Q: How can a nanobody grip a helical surface where greasy side chains lie among charged and polar ones? The target is a four helix bundle protein from a Bacteroidota bacterium.

Target: MQNQHFISWTETFTQNIMLSTFRTDGNHVERFIHDKLNDSVIYLNKICKKMHESETISGFYNLLCVYVQETKNCLYWYERSLDYELADLNNSRILLNQGKSMLSVLEATLKVINLQEKIN

Starting nanobody: QVQLVESGGGLVQPGGSLRLSCAASGFTFSNYITNWYRQVPGQGLEWVTSITSSGIPDYADSVKGRFTVSRDNPKSTVSLQMNSLKPEDTGVYYCMALSVSWKFSFHWGQGTQVTVSS

The two are predicted to dock like this:
Amino acid sequence: MQNQHFISWTETFTQNIMLSTFRTDGNHVERFIHDKLNDSVIYLNKICKKMHESETISGFYNLLCVYVQETKNCLYWYERSLDYELADLNNSRILLNQGKSMLSVLEATLKVINLQEKIN
Amino acid sequence: QVQLVESGGGLVQPGGSLRLSCAASGFTFSNYITNWYRQVPGQGLEWVTSITSSGIPDYADSVKGRFTVSRDNPKSTVSLQMNSLKPEDTGVYYCMALSVSWKFSFHWGQGTQVTVSS
Repeated sequence: MQNQHFISWTETFTQNIMLSTFRTDGNHVERFIHDKLNDSVIYLNKICKKMHESETISGFYNLLCVYVQETKNCLYWYERSLDYELADLNNSRILLNQGKSMLSVLEATLKVINLQEKIN
Repeated sequence: QVQLVESGGGLVQPGGSLRLSCAASGFTFSNYITNWYRQVPGQGLEWVTSITSSGIPDYADSVKGRFTVSRDNPKSTVSLQMNSLKPEDTGVYYCMALSVSWKFSFHWGQGTQVTVSS
């Protein structure tokens, strides 16, 4: 139940974000924010799958760095969506905490890989 | 088949100690790094400590000086000695093993409850 739950964890997080967002017929700024959030969700899921298929520790590490940055990007656009009333404020604290939990797990993993590989 | 099982949780008074264990089976444990996380009800996961495959530890600031992580590769175990426990240390503690080989994988335990209360 271990490895596949990481992919499922990412899919659950990003799906919950998209379910909380409103469709927009809004102005160009609102459409831009919505498009950026959607693009970030799609990319995050792609990176997660590539990480699972990695063939080397260095390739995995590089993808993990991208994954961490893209998780931050996803949270940024989600917060912008909240600011512009493009997403439901109900449960927003829960979704933000899920994203922060993902970052906590992943950043600690980067740190210990660096400590392990100490190189190079 | 990889399995991780945490044990050693329980109820303890503030200032007390507990020793958690993470027992691994189904893989060569000496090729894995191990992280400990904890989850407080109503909050997300928090990193507690890490240990490399060779036994080099790292700790979150909130537990430095109170917690000690160690590994016994012949026994395929990682232990977390927790001293001077505080109510803030209450939560479900998870161990996670990460392959340092070519293929990334996470292996999580089911967790063990630690409760620090008068």

A: It has to cover the greasy parts without stranding polar groups away from water. All structures and outcomes here are computed, not measured. Numbering runs sequentially along each chain, and residues are the binder's unless assigned to the target.

Q: S50 touches target V112, T52 target L115 and Q116, L98 target I113, and F104 target F60. Do S50N, T52K, L98Y and F104Y damage binding?

A: They do; predicted binding suffers greatly. No reliable pose emerges, so contacts cannot say why.

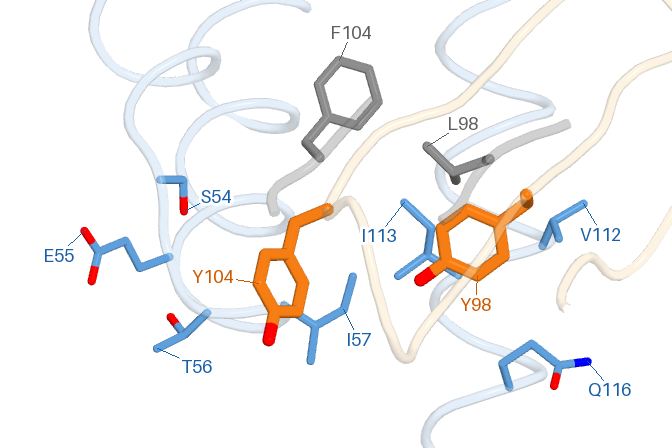
F104Y and L98Y near target I57, V112 and I113, with old side chains gray, new ones orange and target residues blue. Each close-up shows one of several predicted models, with close polar atoms joined by dashes; some don't hold up in repeat predictions, and the text doesn't count them.

Q: D58 forms a salt bridge with target K111, and S99 grazes target I57. Is binding worse or better with D58E and S99K, plus S50Y and L98R?

A: Far worse, in the prediction. The pose is uncertain, though charge beside hydrophobic target I113 may be costly.

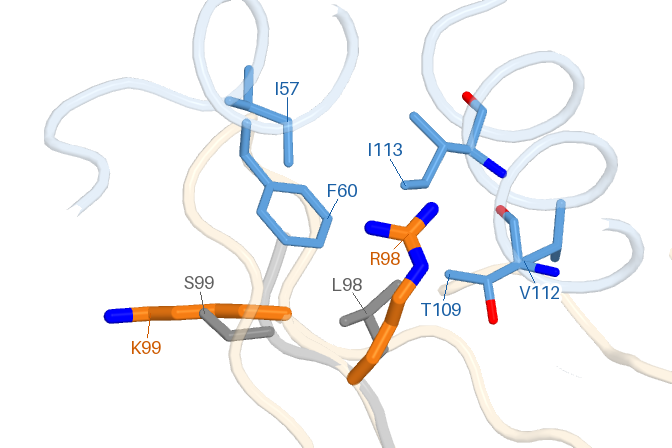
L98R and S99K, laid onto the earlier pose, near target I57, F60 and I113.

Q: I33 in CDR1 rests against target V112, I113 and Q116, and W102 in CDR3 against target E55. What is expected of I33F with W102P?

A: Binding is likely comparable to the start. F33 also reaches target I57, while P102 makes no lasting contact, so gain and loss may cancel.

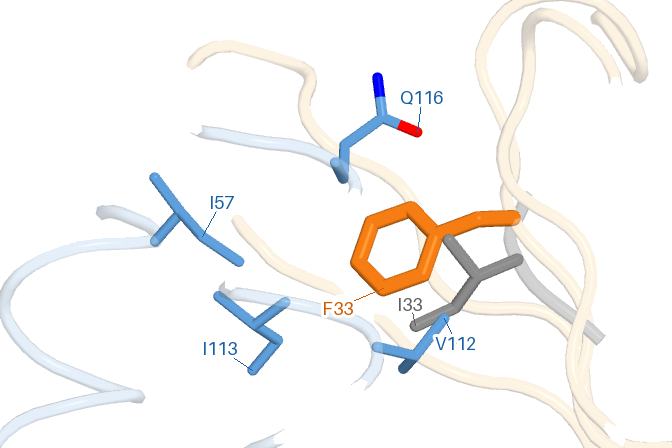
I33F among target I57, V112, I113 and Q116.

Q: I51 brushes target V112, and L98 meets target I113. True or false: I51P with L98T would favor binding.

A: False; predicted binding falls sharply, without a dependable pose. Proline might distort the strand entering CDR2, and threonine offers less hydrophobic surface.

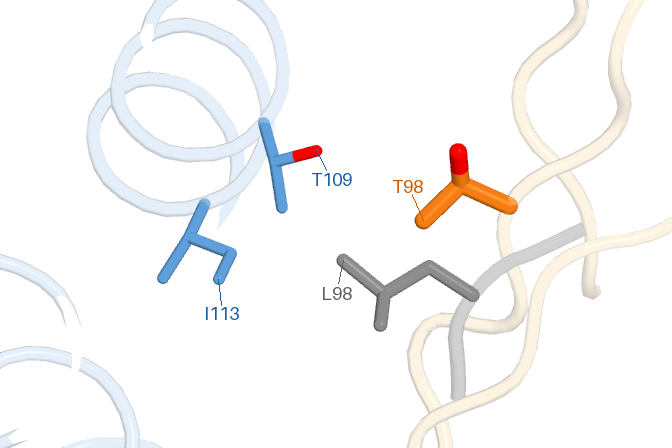
L98T near target T109 and I113.

Q: S53 hydrogen-bonds to target Q116, and S101 skims target I57. Briefly: S53N with S101W, and binding?

A: Essentially no predicted effect. N53 loses those bonds and W101 finds no steady partner, suggesting the bonds are dispensable.

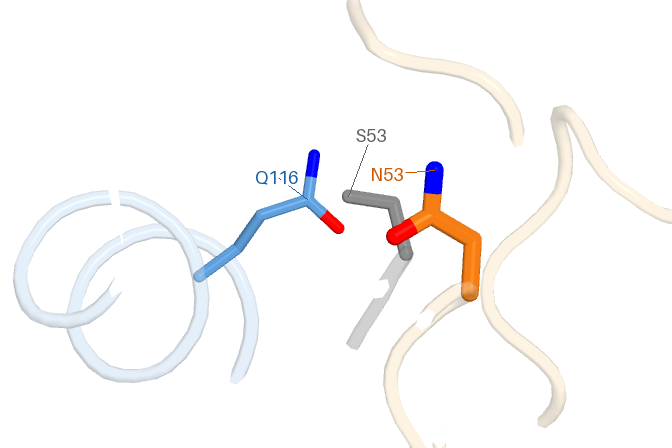
S53N beside target Q116.

Q: T52 lies against target L115 and Q116, and S105 grazes target N3. Would a T52A, S105D design bind better or worse?

A: Worse, as modelled. D105 still grazes target N3, A52 hardly reaches its neighbors, and framework Y37 and W47 lose hydrogen bonds to the target. Alanine may be too small here.

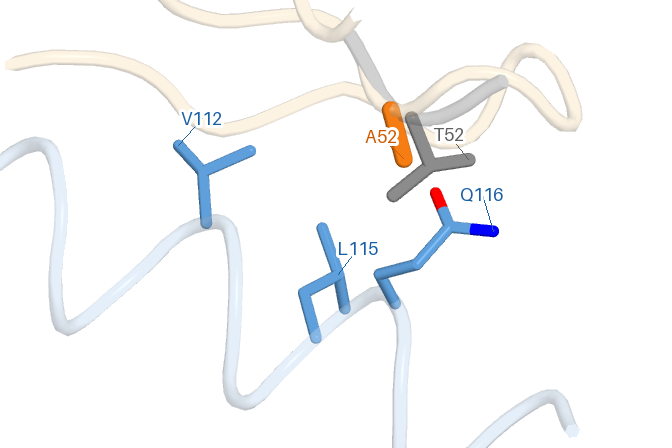
T52A near target V112, L115 and Q116.

Q: Do T52D, L98K, S101I and F104L, at positions facing target L115, I113, I57 and F60 respectively, damage binding?

A: They do, severely, by prediction. No pose is trustworthy, but putting charges against greasy residues is a plausible cause.

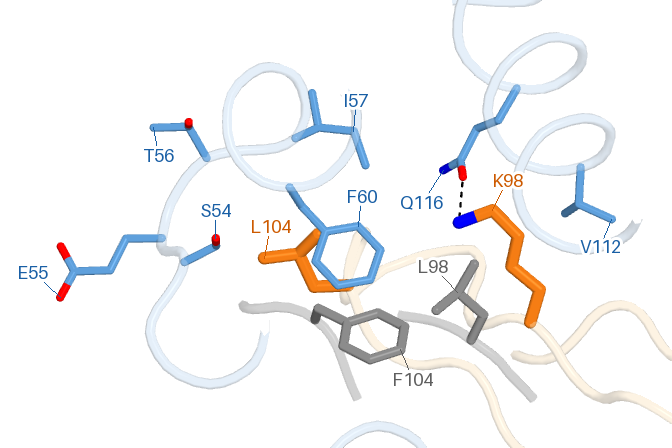
F104L and L98K near target I57, F60 and V112.

Q: I56 leans on target L115, while S50, D58 and S101 keep their original partners. Is binding worse or better with S50Q, I56L, D58Y and S101R?

A: Much worse, as computed, with no settled pose to explain it. The start remains the best design so far.

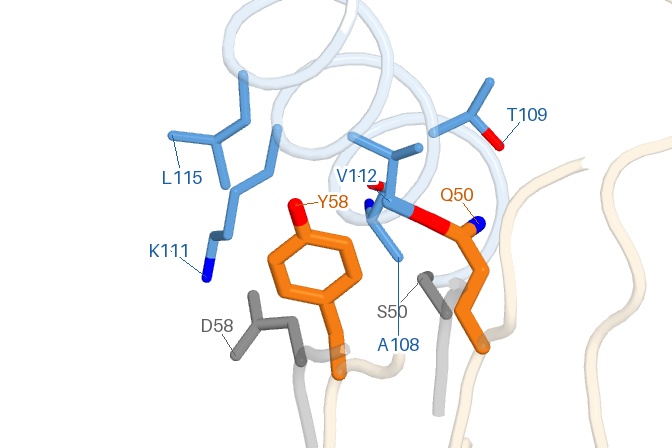
S50Q and D58Y near target K111, V112 and L115.

Q: P57 brushes target L115, D58 pairs with target K111, V100 touches target Q116, and S105 grazes target N3. What is expected of P57T, D58I, V100I and S105Y?

A: Binding likely improves, and all four carry forward. T57 has no steady contact, I58 trades the salt bridge for packing against target L115, I100 reaches target I57 and I113, and Y105 rests on target N3. Better hydrophobic coverage may explain it, though no edit is isolated.

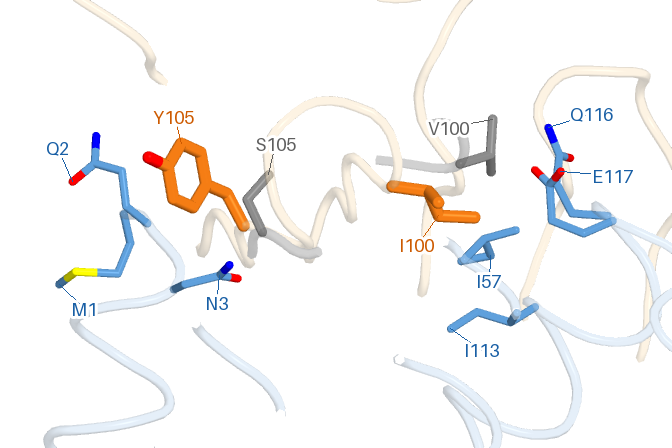
V100I and S105Y near target N3, I57 and I113.

Q: T52 now touches target Q116, and F106 target F6 and V105. True or false: T52I with F106L would favor binding over the best design so far.

A: True, in the prediction, and both are kept. I52 meets target V112, L115 and I119, a good chemical match. L106 touches target W9 and pairs backbone to backbone with target Q4, perhaps because leucine lets CDR3 settle closer.

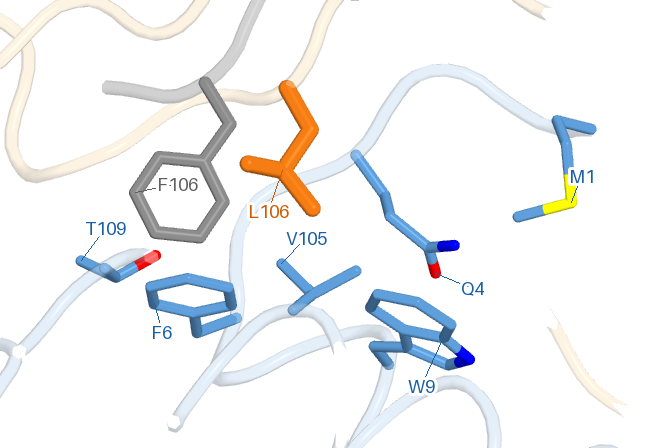
F106L near target Q4, F6 and W9.

Q: Now I33 touches target V112; I58 target K111, V112 and L115; F104 target F6, F60, T109 and I113; and Y105 target N3, Q4 and H5. Briefly: I33T, I58D, F104L and Y105T?

A: They greatly impair predicted binding. T33 keeps its contact, but D58 and T105 only skim the target, and L104 loses target T109 and I113. Reduced packing is the likely cost.

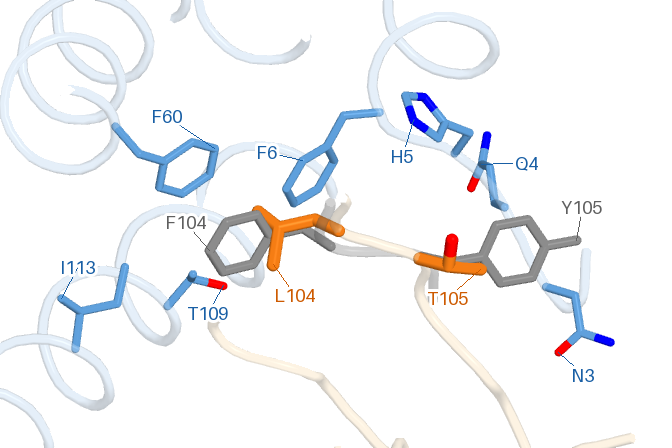
F104L and Y105T near target H5, F6 and F60.

Q: I52 covers target V112, L115 and I119, S53 bonds to target Q116, and I56 touches target I119. With I52F, S53D and I56F, plus Y105F, would the design bind better or worse?

A: Far worse, as modelled. F52 shifts from target I119 to Q116, F56 keeps its partner, D53 loses the hydrogen bonds, and F105 holds only target H5. Distant contacts change too, so the added bulk may shift the binder.

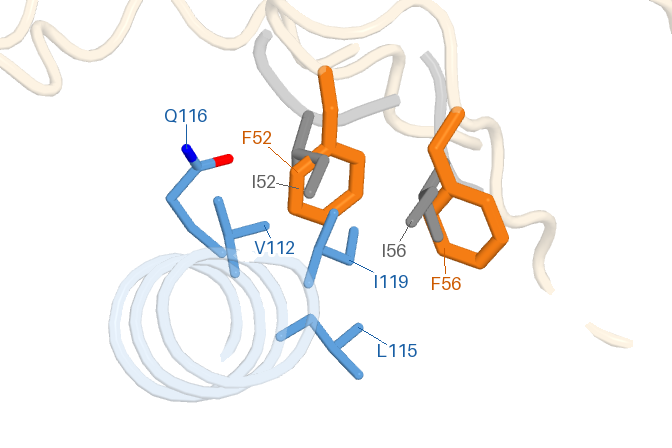
I52F and I56F near target V112, L115 and I119.

Q: S50 now only brushes target V112, and Y105 lies along target N3 to H5. Does S50T with Y105W damage binding?

A: It does; predicted binding suffers badly. T50 presses on target V112, W105 loses target N3, and S53 and K103 lose hydrogen bonding. Either larger side chain might disturb the fit.

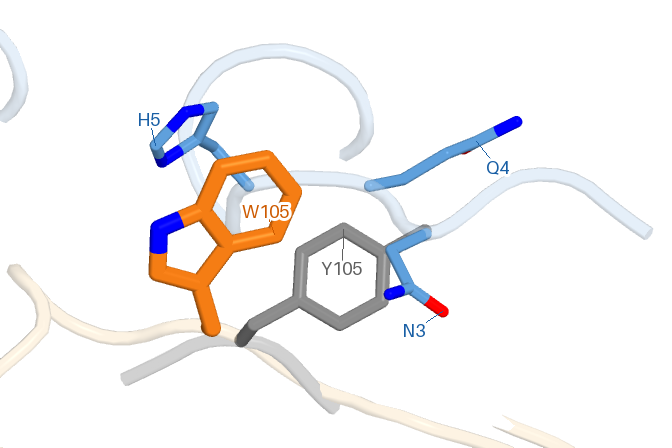
Y105W beside target N3, Q4 and H5.

Q: L98 now touches target T109, and I100 target I57. Is binding worse or better with L98Y and I100L, plus I58M and Y105M?

A: Far worse, by prediction. M58 keeps its partners and Y98 adds target I113, but L100 moves to target Q116, M105 disengages, and some framework contacts vanish. Those losses probably outweigh the gain.

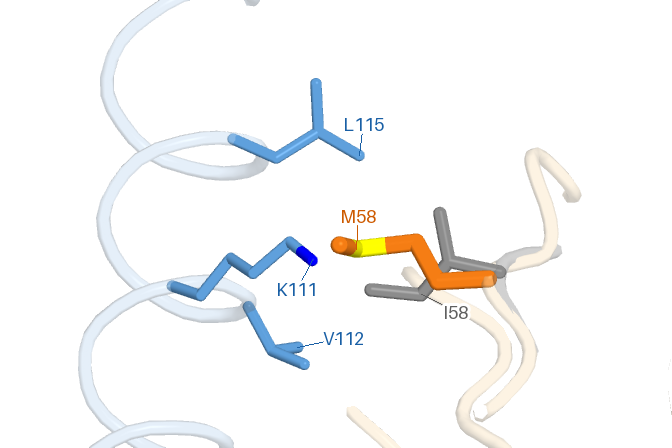
I58M near target K111, V112 and L115, with the old binder laid onto the new pose.

Q: S30 and N31 in CDR1 make no steady contact, S53 bonds to target Q116, and I56 touches target I119. What is expected of S30G, N31R, S53P and I56K?

A: Binding likely improves, so these carry forward. Of the four, only K56 holds a contact, with target L115, presumably through its hydrocarbon stem. Elsewhere F104 gains target M51, and W108 packs against target Q2. Proline may stiffen CDR2, but the contacts leave the cause unclear.

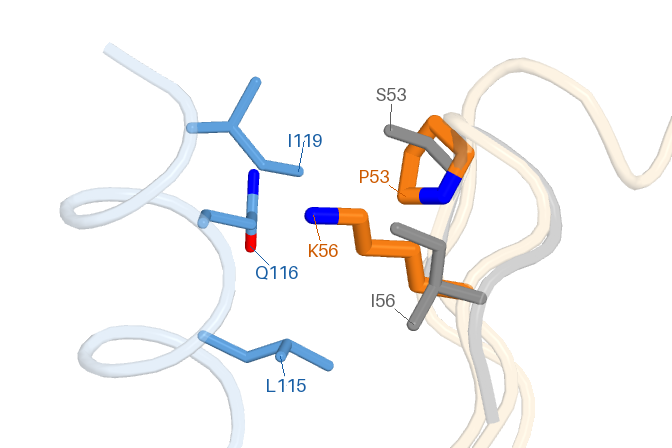
I56K and S53P near target L115, Q116 and I119.

Q: I33 touches target V112, I58 target K111 and L115, and Y105 target N3 to H5, while H107 grazes target N3. True or false: I33V, I58S, Y105W and H107Y would favor binding.

A: False; they are predicted to disfavor it strongly. Without a reliable pose, lost packing at 58 and a poor fit at 105 are only guesses.

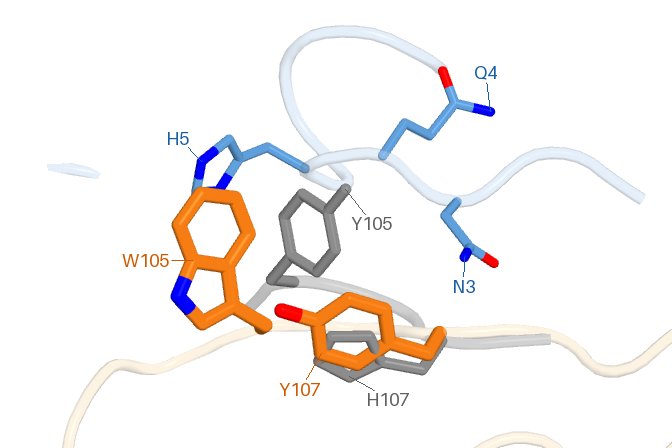
Y105W and H107Y, laid onto the earlier pose, near target N3, Q4 and H5.

Q: Which design is best overall?

A: The one carrying S30G, N31R, T52I, S53P, I56K, P57T, D58I, V100I, S105Y and F106L. It is predicted to bind far better than the start, with a confidently modelled interface.

Its sequence: QVQLVESGGGLVQPGGSLRLSCAASGFTFGRYITNWYRQVPGQGLEWVTSIIPSGKTIYADSVKGRFTVSRDNPKSTVSLQMNSLKPEDTGVYYCMALSISWKFYLHWGQGTQVTVSS

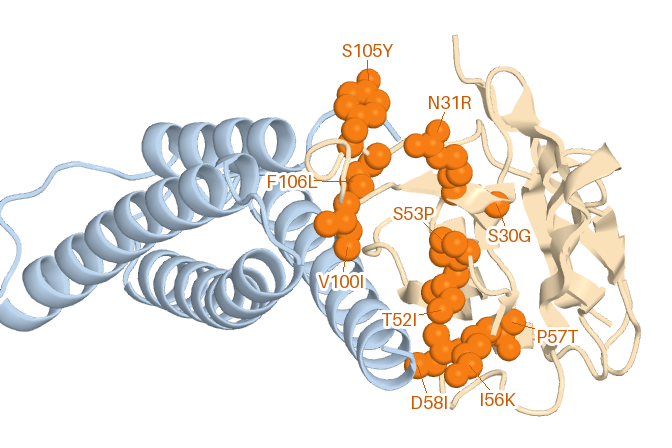
The final complex, target pale blue and binder pale orange, with side chains that differ from the start as orange spheres.

Q: What does this target want from a binder?

A: The predictions favor branched hydrophobic side chains on the helices: I33, I52 and I58 around target V112 and L115, and I100 against target I57, F60 and I113. In CDR3 they favor phenylalanine at 104, tyrosine at 105 and leucine at 106, with the backbone paired to target Q4 and F6. Framework Y37, L45, W47 and W108 cover the area around target S104 and V105 and the target's N-terminus.

They disfavor designs that enlarge S50, replace L98, F104 or Y105, put a charge or alanine at 52, or make I58 small and polar. Those edits always come with others, so each warning is an inference.